The site on Cmr5, a CRISPR type III-B/RAMP module-associated protein from Bacillota, posed a problem of mixed chemistry. Its helices displayed tryptophan, leucine and phenylalanine among charged side chains, so a nanobody had to cover a greasy surface while accommodating the polar groups around it. All structures and binding changes described here came from a computational model that assessed predicted interfaces, and none was measured.

Target sequence: MKQVCEKENNKTKTEYRALVRSLPSMIQTNGFAAVIAFLYAKRLKNTPHQKVYQTIFDWLKQQGILNSSDKEFIEAVTKQNRDGYKRMTWETMSLLDWLKRFAEGMIEVEPIKRQEAE

Starting nanobody: QVQLQESGGGLVQPGGSLRLSCAASGFTSGLYIMSWVRQAPGEGREWVSSILTNTGFRYYDDSVKGRFTIARDNVKNTLYLLMDSLKSDDTAVYYCTTERFLPNSRGSETVWGQGTQVTVSS

Structure prediction before any mutation:
């Protein structure tokens, strides 16, 4: 059990890291909606694509950018107006940058100095 | 506001085991990285292990891989560090930390516990 879980997690973590590293540039080049469609097309249960797709969806709902009652991320994206689309894009870029630092193993040996909520 | 309290430290012989606990309160919905960081006397702080709470992905420093296990109990909101095959080099104060991602490009917020002493000596 433990050994099987560790192997599966390590492989999935490696694939997750690679995906998270590539997504910001893909959004800049191809646009937010295209990247969400890419993740949607590649999603399978417990895949890195599904995990990132769901992470972004849950985050945007938590921030009130998407409706908490939205059931499908790809559909929710198509319903957004211009301002909502820009907001989704910016918040997602910020989130991916944060996830990328963690996934790249850039864990600070000193206390992380971040601006607290001001 | 997240508050963290570590426990489970102590004196143990080389080859022994300990389980550290970090009780978290004030944990709200959000994206968190929970970590263990240690500091030996006269040394800088050394990252030990982390868990990303929404995926459950676990990461370890190479010096502790295979010996230490990070785990989280979502029901009790408690972070654990299971330490096996302890060595004298593992002697340190062990801190629990949380880093919460913040919206609107505000970065993140990090909270530290008080630390728990682990001493490995013959």
């Amino acid at each position: 059990m433990k050994q099987v879980c560790e192997k599966e997690n390590n492989k999935t973590k490696t694939e997750y890291r690679a995906l998270v590293r590539s997504l910001p540039s893909m959004i800049q080049t191809n646009g937010f909606a295209a990247v969400i469609a890419f993740l949607y097309a590649k999603r399978l249960k417990n895949t890195p694509h599904q995990k990132v797709y769901q992470t972004i969806f849950d985050w945007l709902k938590q921030q009130g950018i998407l409706n908490s009652s939205d059931k499908e991320f790809i559909e929710a994206v198509t319903k957004q107006n211009r301002d909502g689309y820009k907001r989704m894009t910016w918040e997602t870029m910020s989130l991916l940058d944060w996830l990328k630092r963690f996934a790249e193993g850039m864990i600070e040996v000193e206390p992380i100095k971040r601006q607290e909520a001001e | 506001q997240v508050q963290l309290q570590e426990s489970g430290g102590g004196l143990v012989q080389p080859g022994g085991s300990l389980r550290l606990s970090c009780a978290a309160s004030g944990f709200t919905s959000g994206l968190y990285i929970m970590s263990w960081v240690r500091q030996a006397p006269g040394e800088g702080r050394e990252w030990v292990s982390s868990i990303l709470t929404n995926t459950g992905f676990r990461y370890y420093d190479d010096s502790v891989k295979g010996r230490f296990t990070i785990a989280r109990d979502n029901v009790k909101n408690t972070l654990y560090l299971l330490m096996d095959s302890l060595k004298s080099d593992d002697t340190a104060v062990y801190y629990c930390t949380t880093e919460r991602f913040l919206p609107n490009s505000r970065g993140s917020e990090t909270v530290w516990g008080q630390g728990t002493q682990v001493t490995v000596s013959s």

Numbering ran sequentially along each chain rather than by an antibody scheme. Each variant was made from the running best, initially the starting nanobody, and compared with it.

The first variant put glutamate in place of Ser108, a CDR3 residue that only grazed the target's Trp98, Ile112, Arg114 and Gln115. Upon this replacement, the complex was predicted to form far less readily. The model could not place the binder with confidence, so no contacts explained the loss. A nearby arginine was evidently no guarantee that an acid would fit.

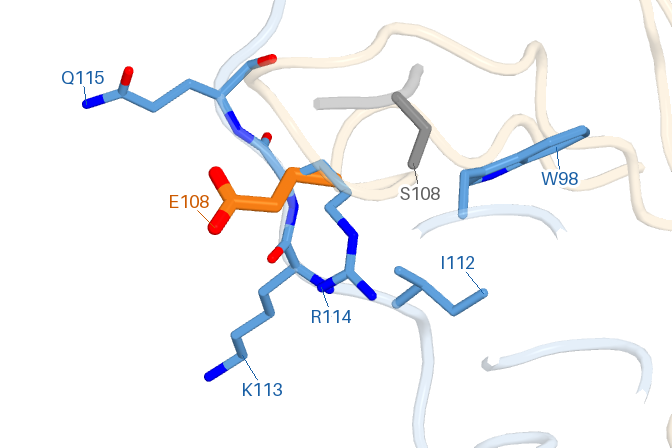
Glutamate (orange) in place of Ser108 (gray), overlaid on the earlier pose, with target Trp98, Ile112, Arg114 and Gln115 in blue. Each close-up shows one of several predicted models, with close polar atoms joined by dashes; some don't hold up in repeat predictions, and the text doesn't count them.

Methionine went in place of Glu99, a CDR3 residue that lay against target Trp98, hydrogen-bonded to it and formed a salt bridge with target Arg101. With methionine, the modelled binder held the target about as firmly, and glutamate stayed. In a shifted pose, Met99 met target Trp98 and Ile107, while binder Trp47 gained target Val109 and binder Leu52 left target Trp98 and Leu99. New nonpolar packing may have offset the lost interactions.

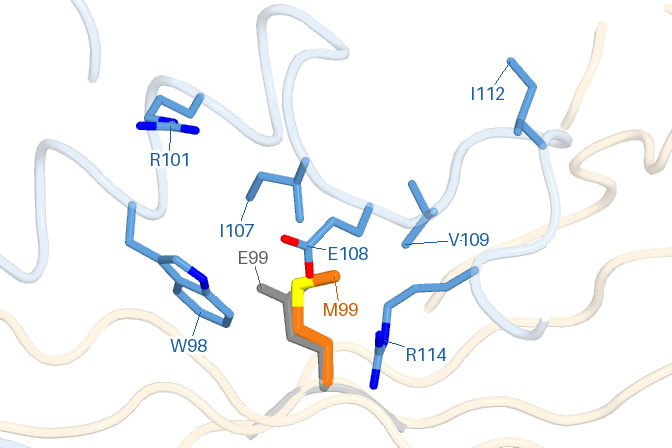
Methionine in place of Glu99, with target Trp98, Arg101 and Ile107.

Next came phenylalanine in place of Arg106, which brushed target Gln115 from CDR3. This variant was expected to bind more weakly than the running best. It yielded no reliable pose, and the arginine's marginal contact did not account for the cost.

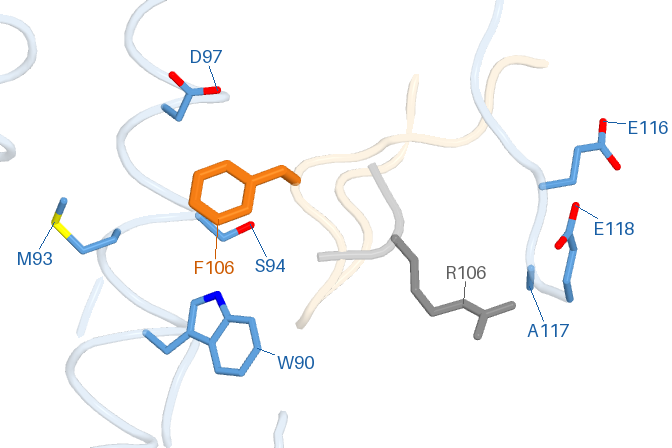
Phenylalanine in place of Arg106, overlaid on the earlier pose, with target Trp90, Met93, Ser94 and Asp97.

Glycine was tried in place of Pro103, whose ring in CDR3 rested on target Trp59 and Gln63. The prediction read: probably a better binder. This became the running best. The pose moved, Gly103 only skimmed target Trp59 and Glu91, and binder Leu31 lost target Leu95. Contacts therefore did not explain the gain, but freeing the backbone from proline's ring may have let the loop settle more comfortably.

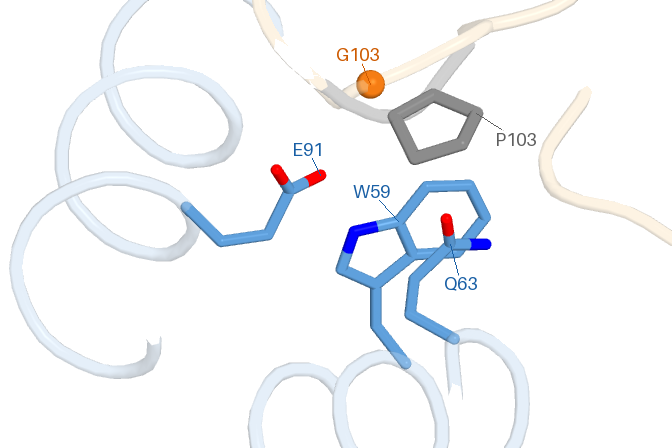
Glycine in place of Pro103, with target Trp59, Gln63 and Glu91.

The binder was then given leucine in place of Phe101, the CDR3 ring seated among target Trp59, Ser94, Leu95 and Trp98. What followed was a large predicted impairment. No dependable pose emerged. Since leucine is also hydrophobic, the result suggested that this patch called for the size or flat aromatic face of phenylalanine.

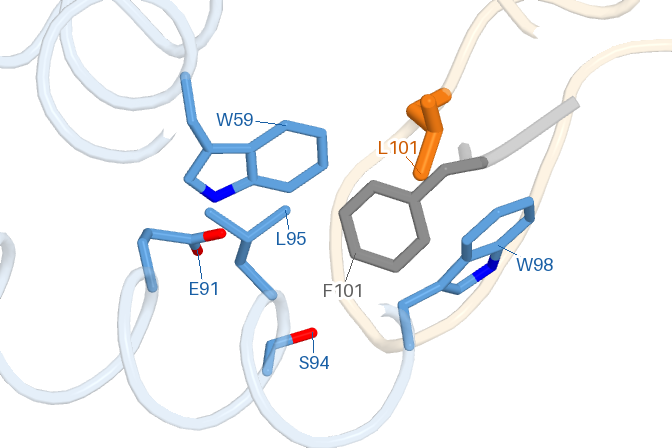
Leucine in place of Phe101, with target Trp59, Ser94, Leu95 and Trp98.

In CDR1, tryptophan went in place of Ser35, which scarcely reached target Ile107. Upon this replacement, the modelled complex formed more readily, and Trp35 joined Gly103 in the running best. The indole lay against that isoleucine, plausibly filling space that serine had left open. Binder Trp47 gained packing with target Met106, binder Asn54 with target Thr55, and binder Ser50 traded its contact with target Phe102 for a hydrogen bond to the backbone of target Gly105. Binder Tyr59 and Glu99 lost some packing.

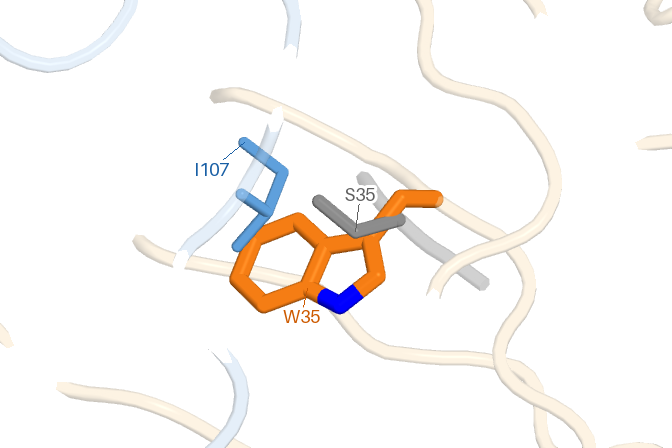
Tryptophan in place of Ser35, with target Ile107.

Another variant carried glutamine in place of Leu31, a CDR1 residue nestled against target Thr55, Trp59 and Trp98. With glutamine, the binder was predicted to hold the target far less firmly. Gln31 found no lasting contact and the pose shifted, taking binder Ile33 off target Trp98 and breaking the backbone hydrogen bond from binder Ser29 to target Gln62. A polar amide was probably poorly repaid for shedding water beside the tryptophans.

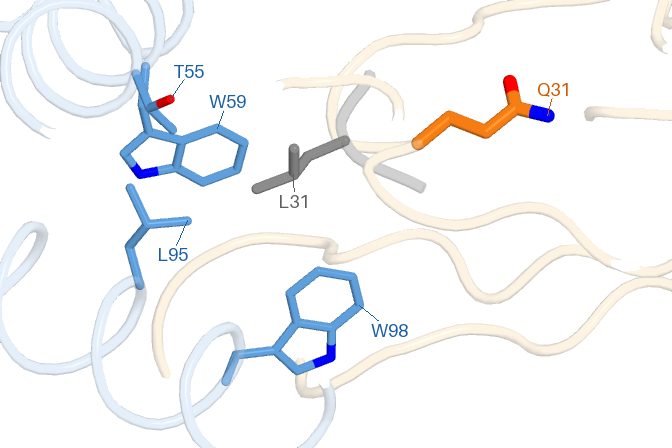
Glutamine in place of Leu31, with target Thr55, Trp59, Leu95 and Trp98.

Methionine in place of Leu31 presented a flexible, nonpolar chain to the same threonine and tryptophans. The expectation was weaker binding than for the running best. Met31 kept those partners and added target Leu95, but the binder moved and its Tyr59 lost target Glu104. Leucine's compact, branched shape seemed to be worth more than extra reach.

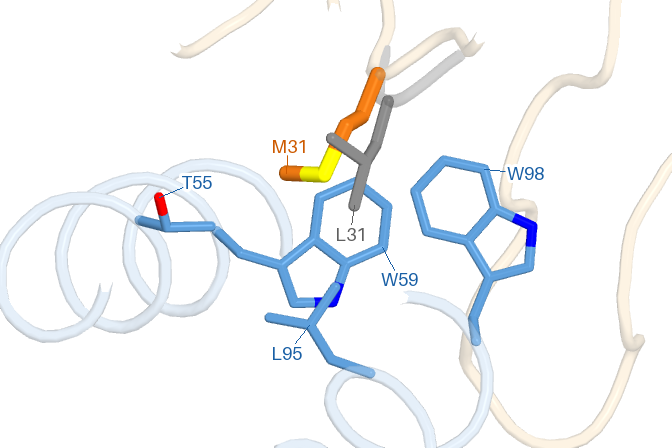
Methionine in place of Leu31, with target Thr55, Trp59, Leu95 and Trp98.

Tryptophan was put in place of Glu99, which now leaned on target Phe102 while keeping its polar links to target Trp98 and Arg101. The computed verdict: probably a far worse binder. The model settled on no trustworthy arrangement. Because methionine had been tolerated earlier, the rigid bulk of the indole was a likelier cause than loss of charge alone.

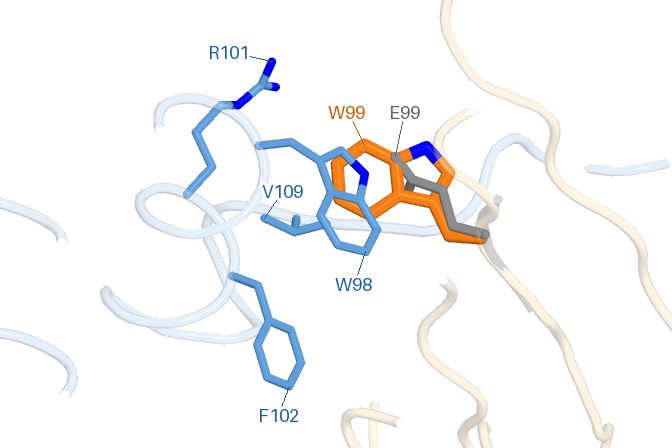
Tryptophan in place of Glu99, with target Trp98, Arg101, Phe102 and Val109.

The binder next received tyrosine in place of Ile33, a CDR1 side chain spanning target Trp98 and Phe102. The predicted consequence was impaired binding. In an altered pose, Tyr33 met target Phe102 and Met106. Binder Tyr32 picked up target Trp59 and Leu95, but binder Leu31 came away from target Trp59 and Trp98. The larger ring may have pushed CDR1 out of register.

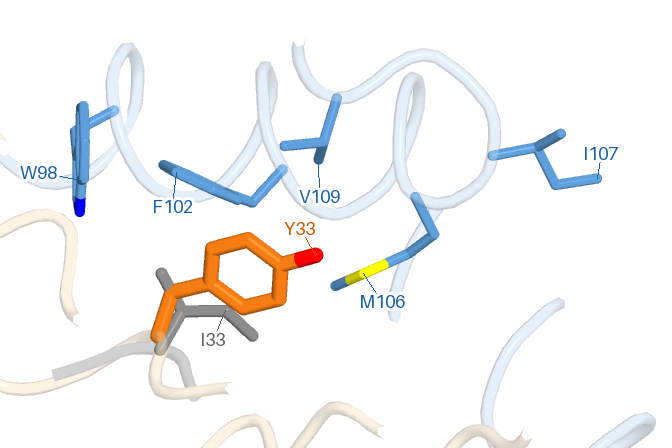
Tyrosine in place of Ile33, with target Trp98, Phe102 and Met106.

In CDR2, glutamine went in place of Phe57, which covered target Glu8, Thr12, Lys13 and Tyr16. Upon this replacement, the complex was computed to form far less readily. Its geometry was left uncertain. An amide probably could not match the broad nonpolar face that phenylalanine offered to the tyrosine ring and the lysine's carbon chain.

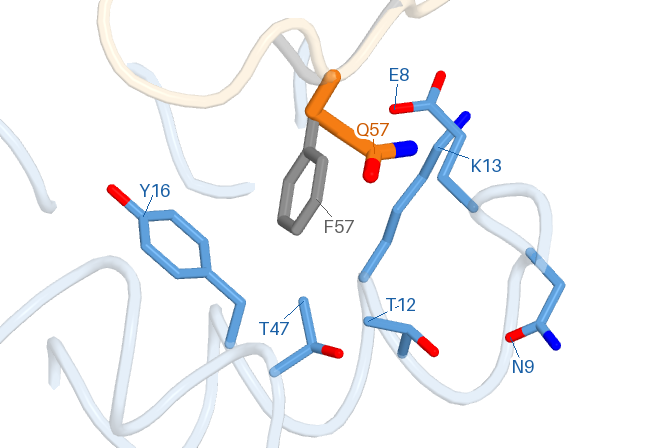
Glutamine in place of Phe57, overlaid on the earlier pose, with target Glu8, Thr12, Lys13 and Tyr16.

Leucine was tried in place of Ser50, the CDR2 residue hydrogen-bonded to the backbone of target Gly105. With leucine, the modelled binder held the target much less firmly. Leu50 made only glancing contact with target Phe102 and Ile107, and as the pose changed, binder Trp47 lost target Gly105 and Met106. The replacement removed a hydroxyl and probably crowded a close approach to this target loop.

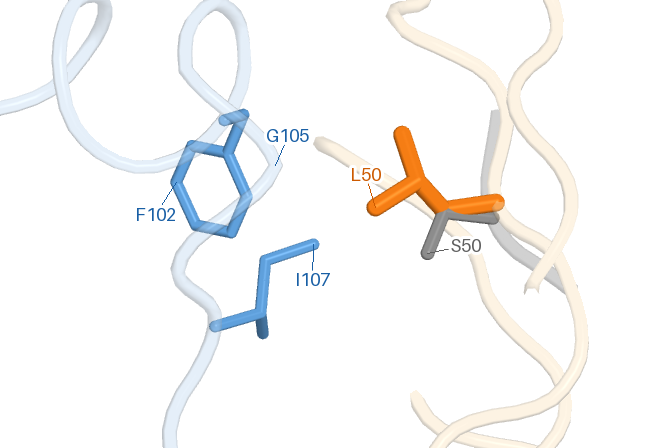
Leucine in place of Ser50, with target Phe102, Gly105 and Ile107.

Tyrosine in place of Leu31 brought an aromatic ring to leucine's seat on target Thr55, Trp59 and Trp98. This variant was expected to bind more weakly than the running best. Tyr31 nevertheless retained those contacts, reached target Leu95 and hydrogen-bonded to the backbone of target Thr55 and Trp59. Binder Trp112 also gained target Val109, although binder Ser29 lost its backbone bond to target Gln62. The contacts alone did not explain the decline, but fitting the larger ring may have strained the loop.

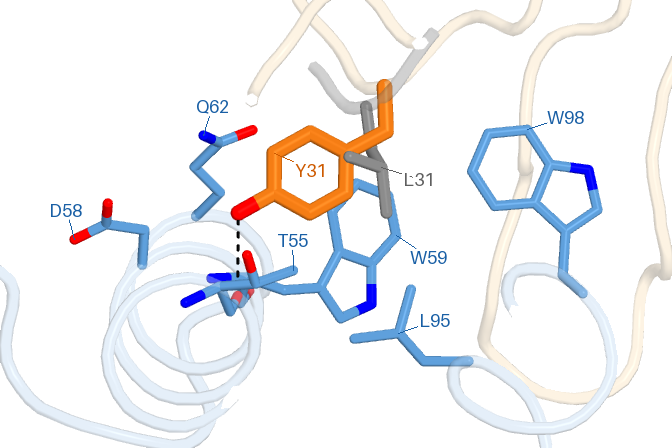
Tyrosine in place of Leu31, with target Thr55, Trp59, Gln62, Leu95 and Trp98.

Glutamate went in place of Phe101, still lodged against target Trp59, Ser94, Leu95 and Trp98. The model marked it as probably a much worse binder, and found no convincing pose. Like leucine, glutamate lacked the aromatic ring, and it presumably added the cost of bringing a charge into a largely nonpolar patch.

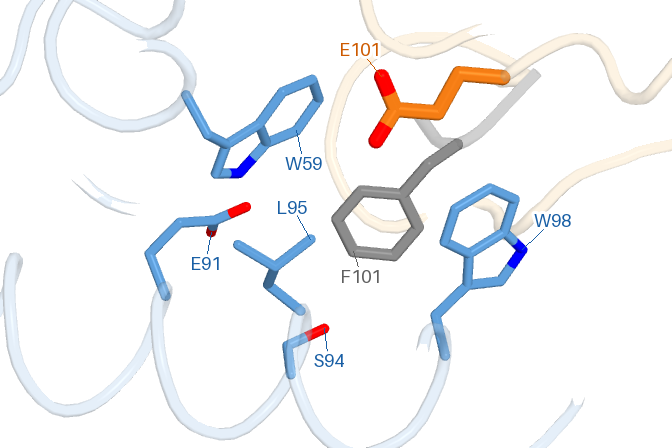
Glutamate in place of Phe101, overlaid on the earlier pose, with target Trp59, Glu91, Leu95 and Trp98.

The binder was changed by putting isoleucine in place of Glu99, the partner of target Trp98, Arg101 and Phe102. What followed in the prediction was impairment. Of those partners, Ile99 touched only Trp98. The pose shifted, bringing binder Tyr32 onto target Thr55, Trp59 and Leu95 while binder Leu31 left the tryptophans. Branched isoleucine may have been less able than flexible methionine to make up for the lost polar links, although methionine had been tested in an earlier background.

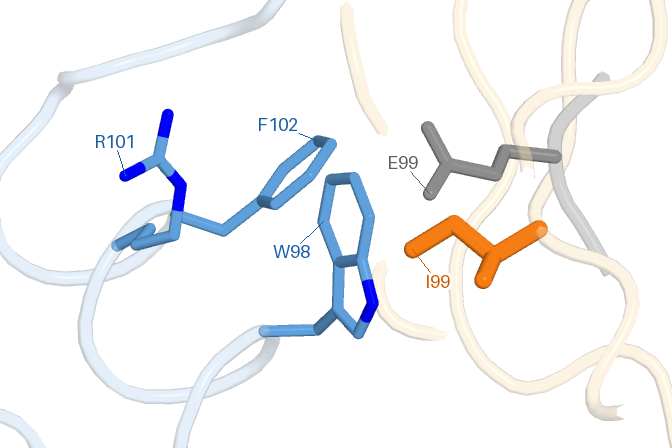
Isoleucine in place of Glu99, with target Trp98, Arg101 and Phe102.

Alanine was put in place of Asn104, a CDR3 residue whose backbone hydrogen-bonded to target Glu91. Upon this replacement, the complex was predicted to form more readily, and the variant became the running best. Ala104 kept that bond and tucked against target Trp90 and Glu91, while binder Arg58 lost a backbone bond to target Glu8. A methyl group probably suited the neighbouring indole better than an amide did.

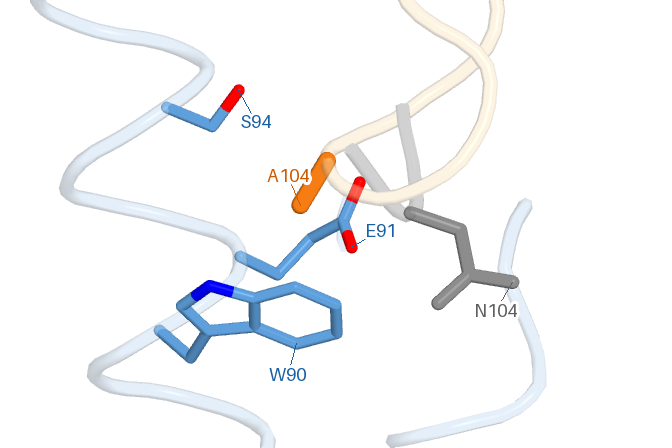
Alanine in place of Asn104, with target Trp90, Glu91 and Ser94.

The best design of the series combined Trp35, Gly103 and Ala104. It was predicted to bind far better than the starting nanobody, and its interface was modelled with confidence.

Final nanobody: QVQLQESGGGLVQPGGSLRLSCAASGFTSGLYIMWWVRQAPGEGREWVSSILTNTGFRYYDDSVKGRFTIARDNVKNTLYLLMDSLKSDDTAVYYCTTERFLGASRGSETVWGQGTQVTVSS

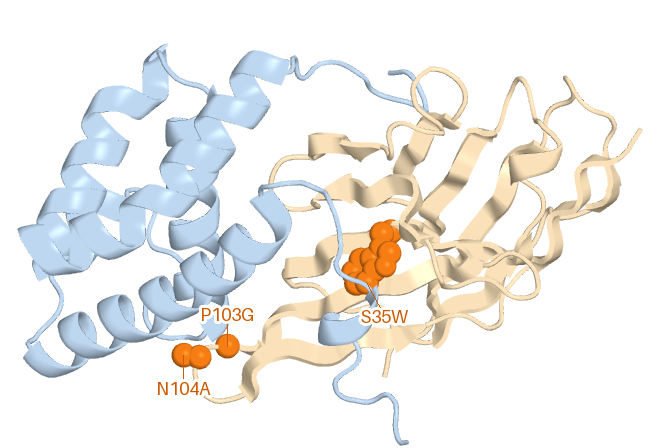
The whole final complex, with the target pale blue, the binder pale orange and the side chains that differ from the start as orange spheres.

Taken together, the predictions favored a binder that covered target Trp59, Trp98 and Phe102 with closely fitted nonpolar side chains: aromatic Phe101, leucine at position 31 and compact Ile33. On the flanks, they favored binder Phe57 against target Thr12, Lys13 and Tyr16, and binder Trp35 alongside framework Trp47 against target Ile107. Polar residues suited places with a defined partner, as with the small binder Ser50 at the backbone of target Gly105 and binder Glu99 at target Trp98 and Arg101, where methionine was the only alternative tried that held level. In CDR3, small residues were preferred at positions 103 and 104, while Arg106 and Ser108 were better retained despite their faint contacts. The predictions argued against glutamine or glutamate on the hydrophobic patches, against giving up the rings at binder positions 57 and 101, and against extra bulk at positions 31, 33, 50 and 99, even when it brought more contacts.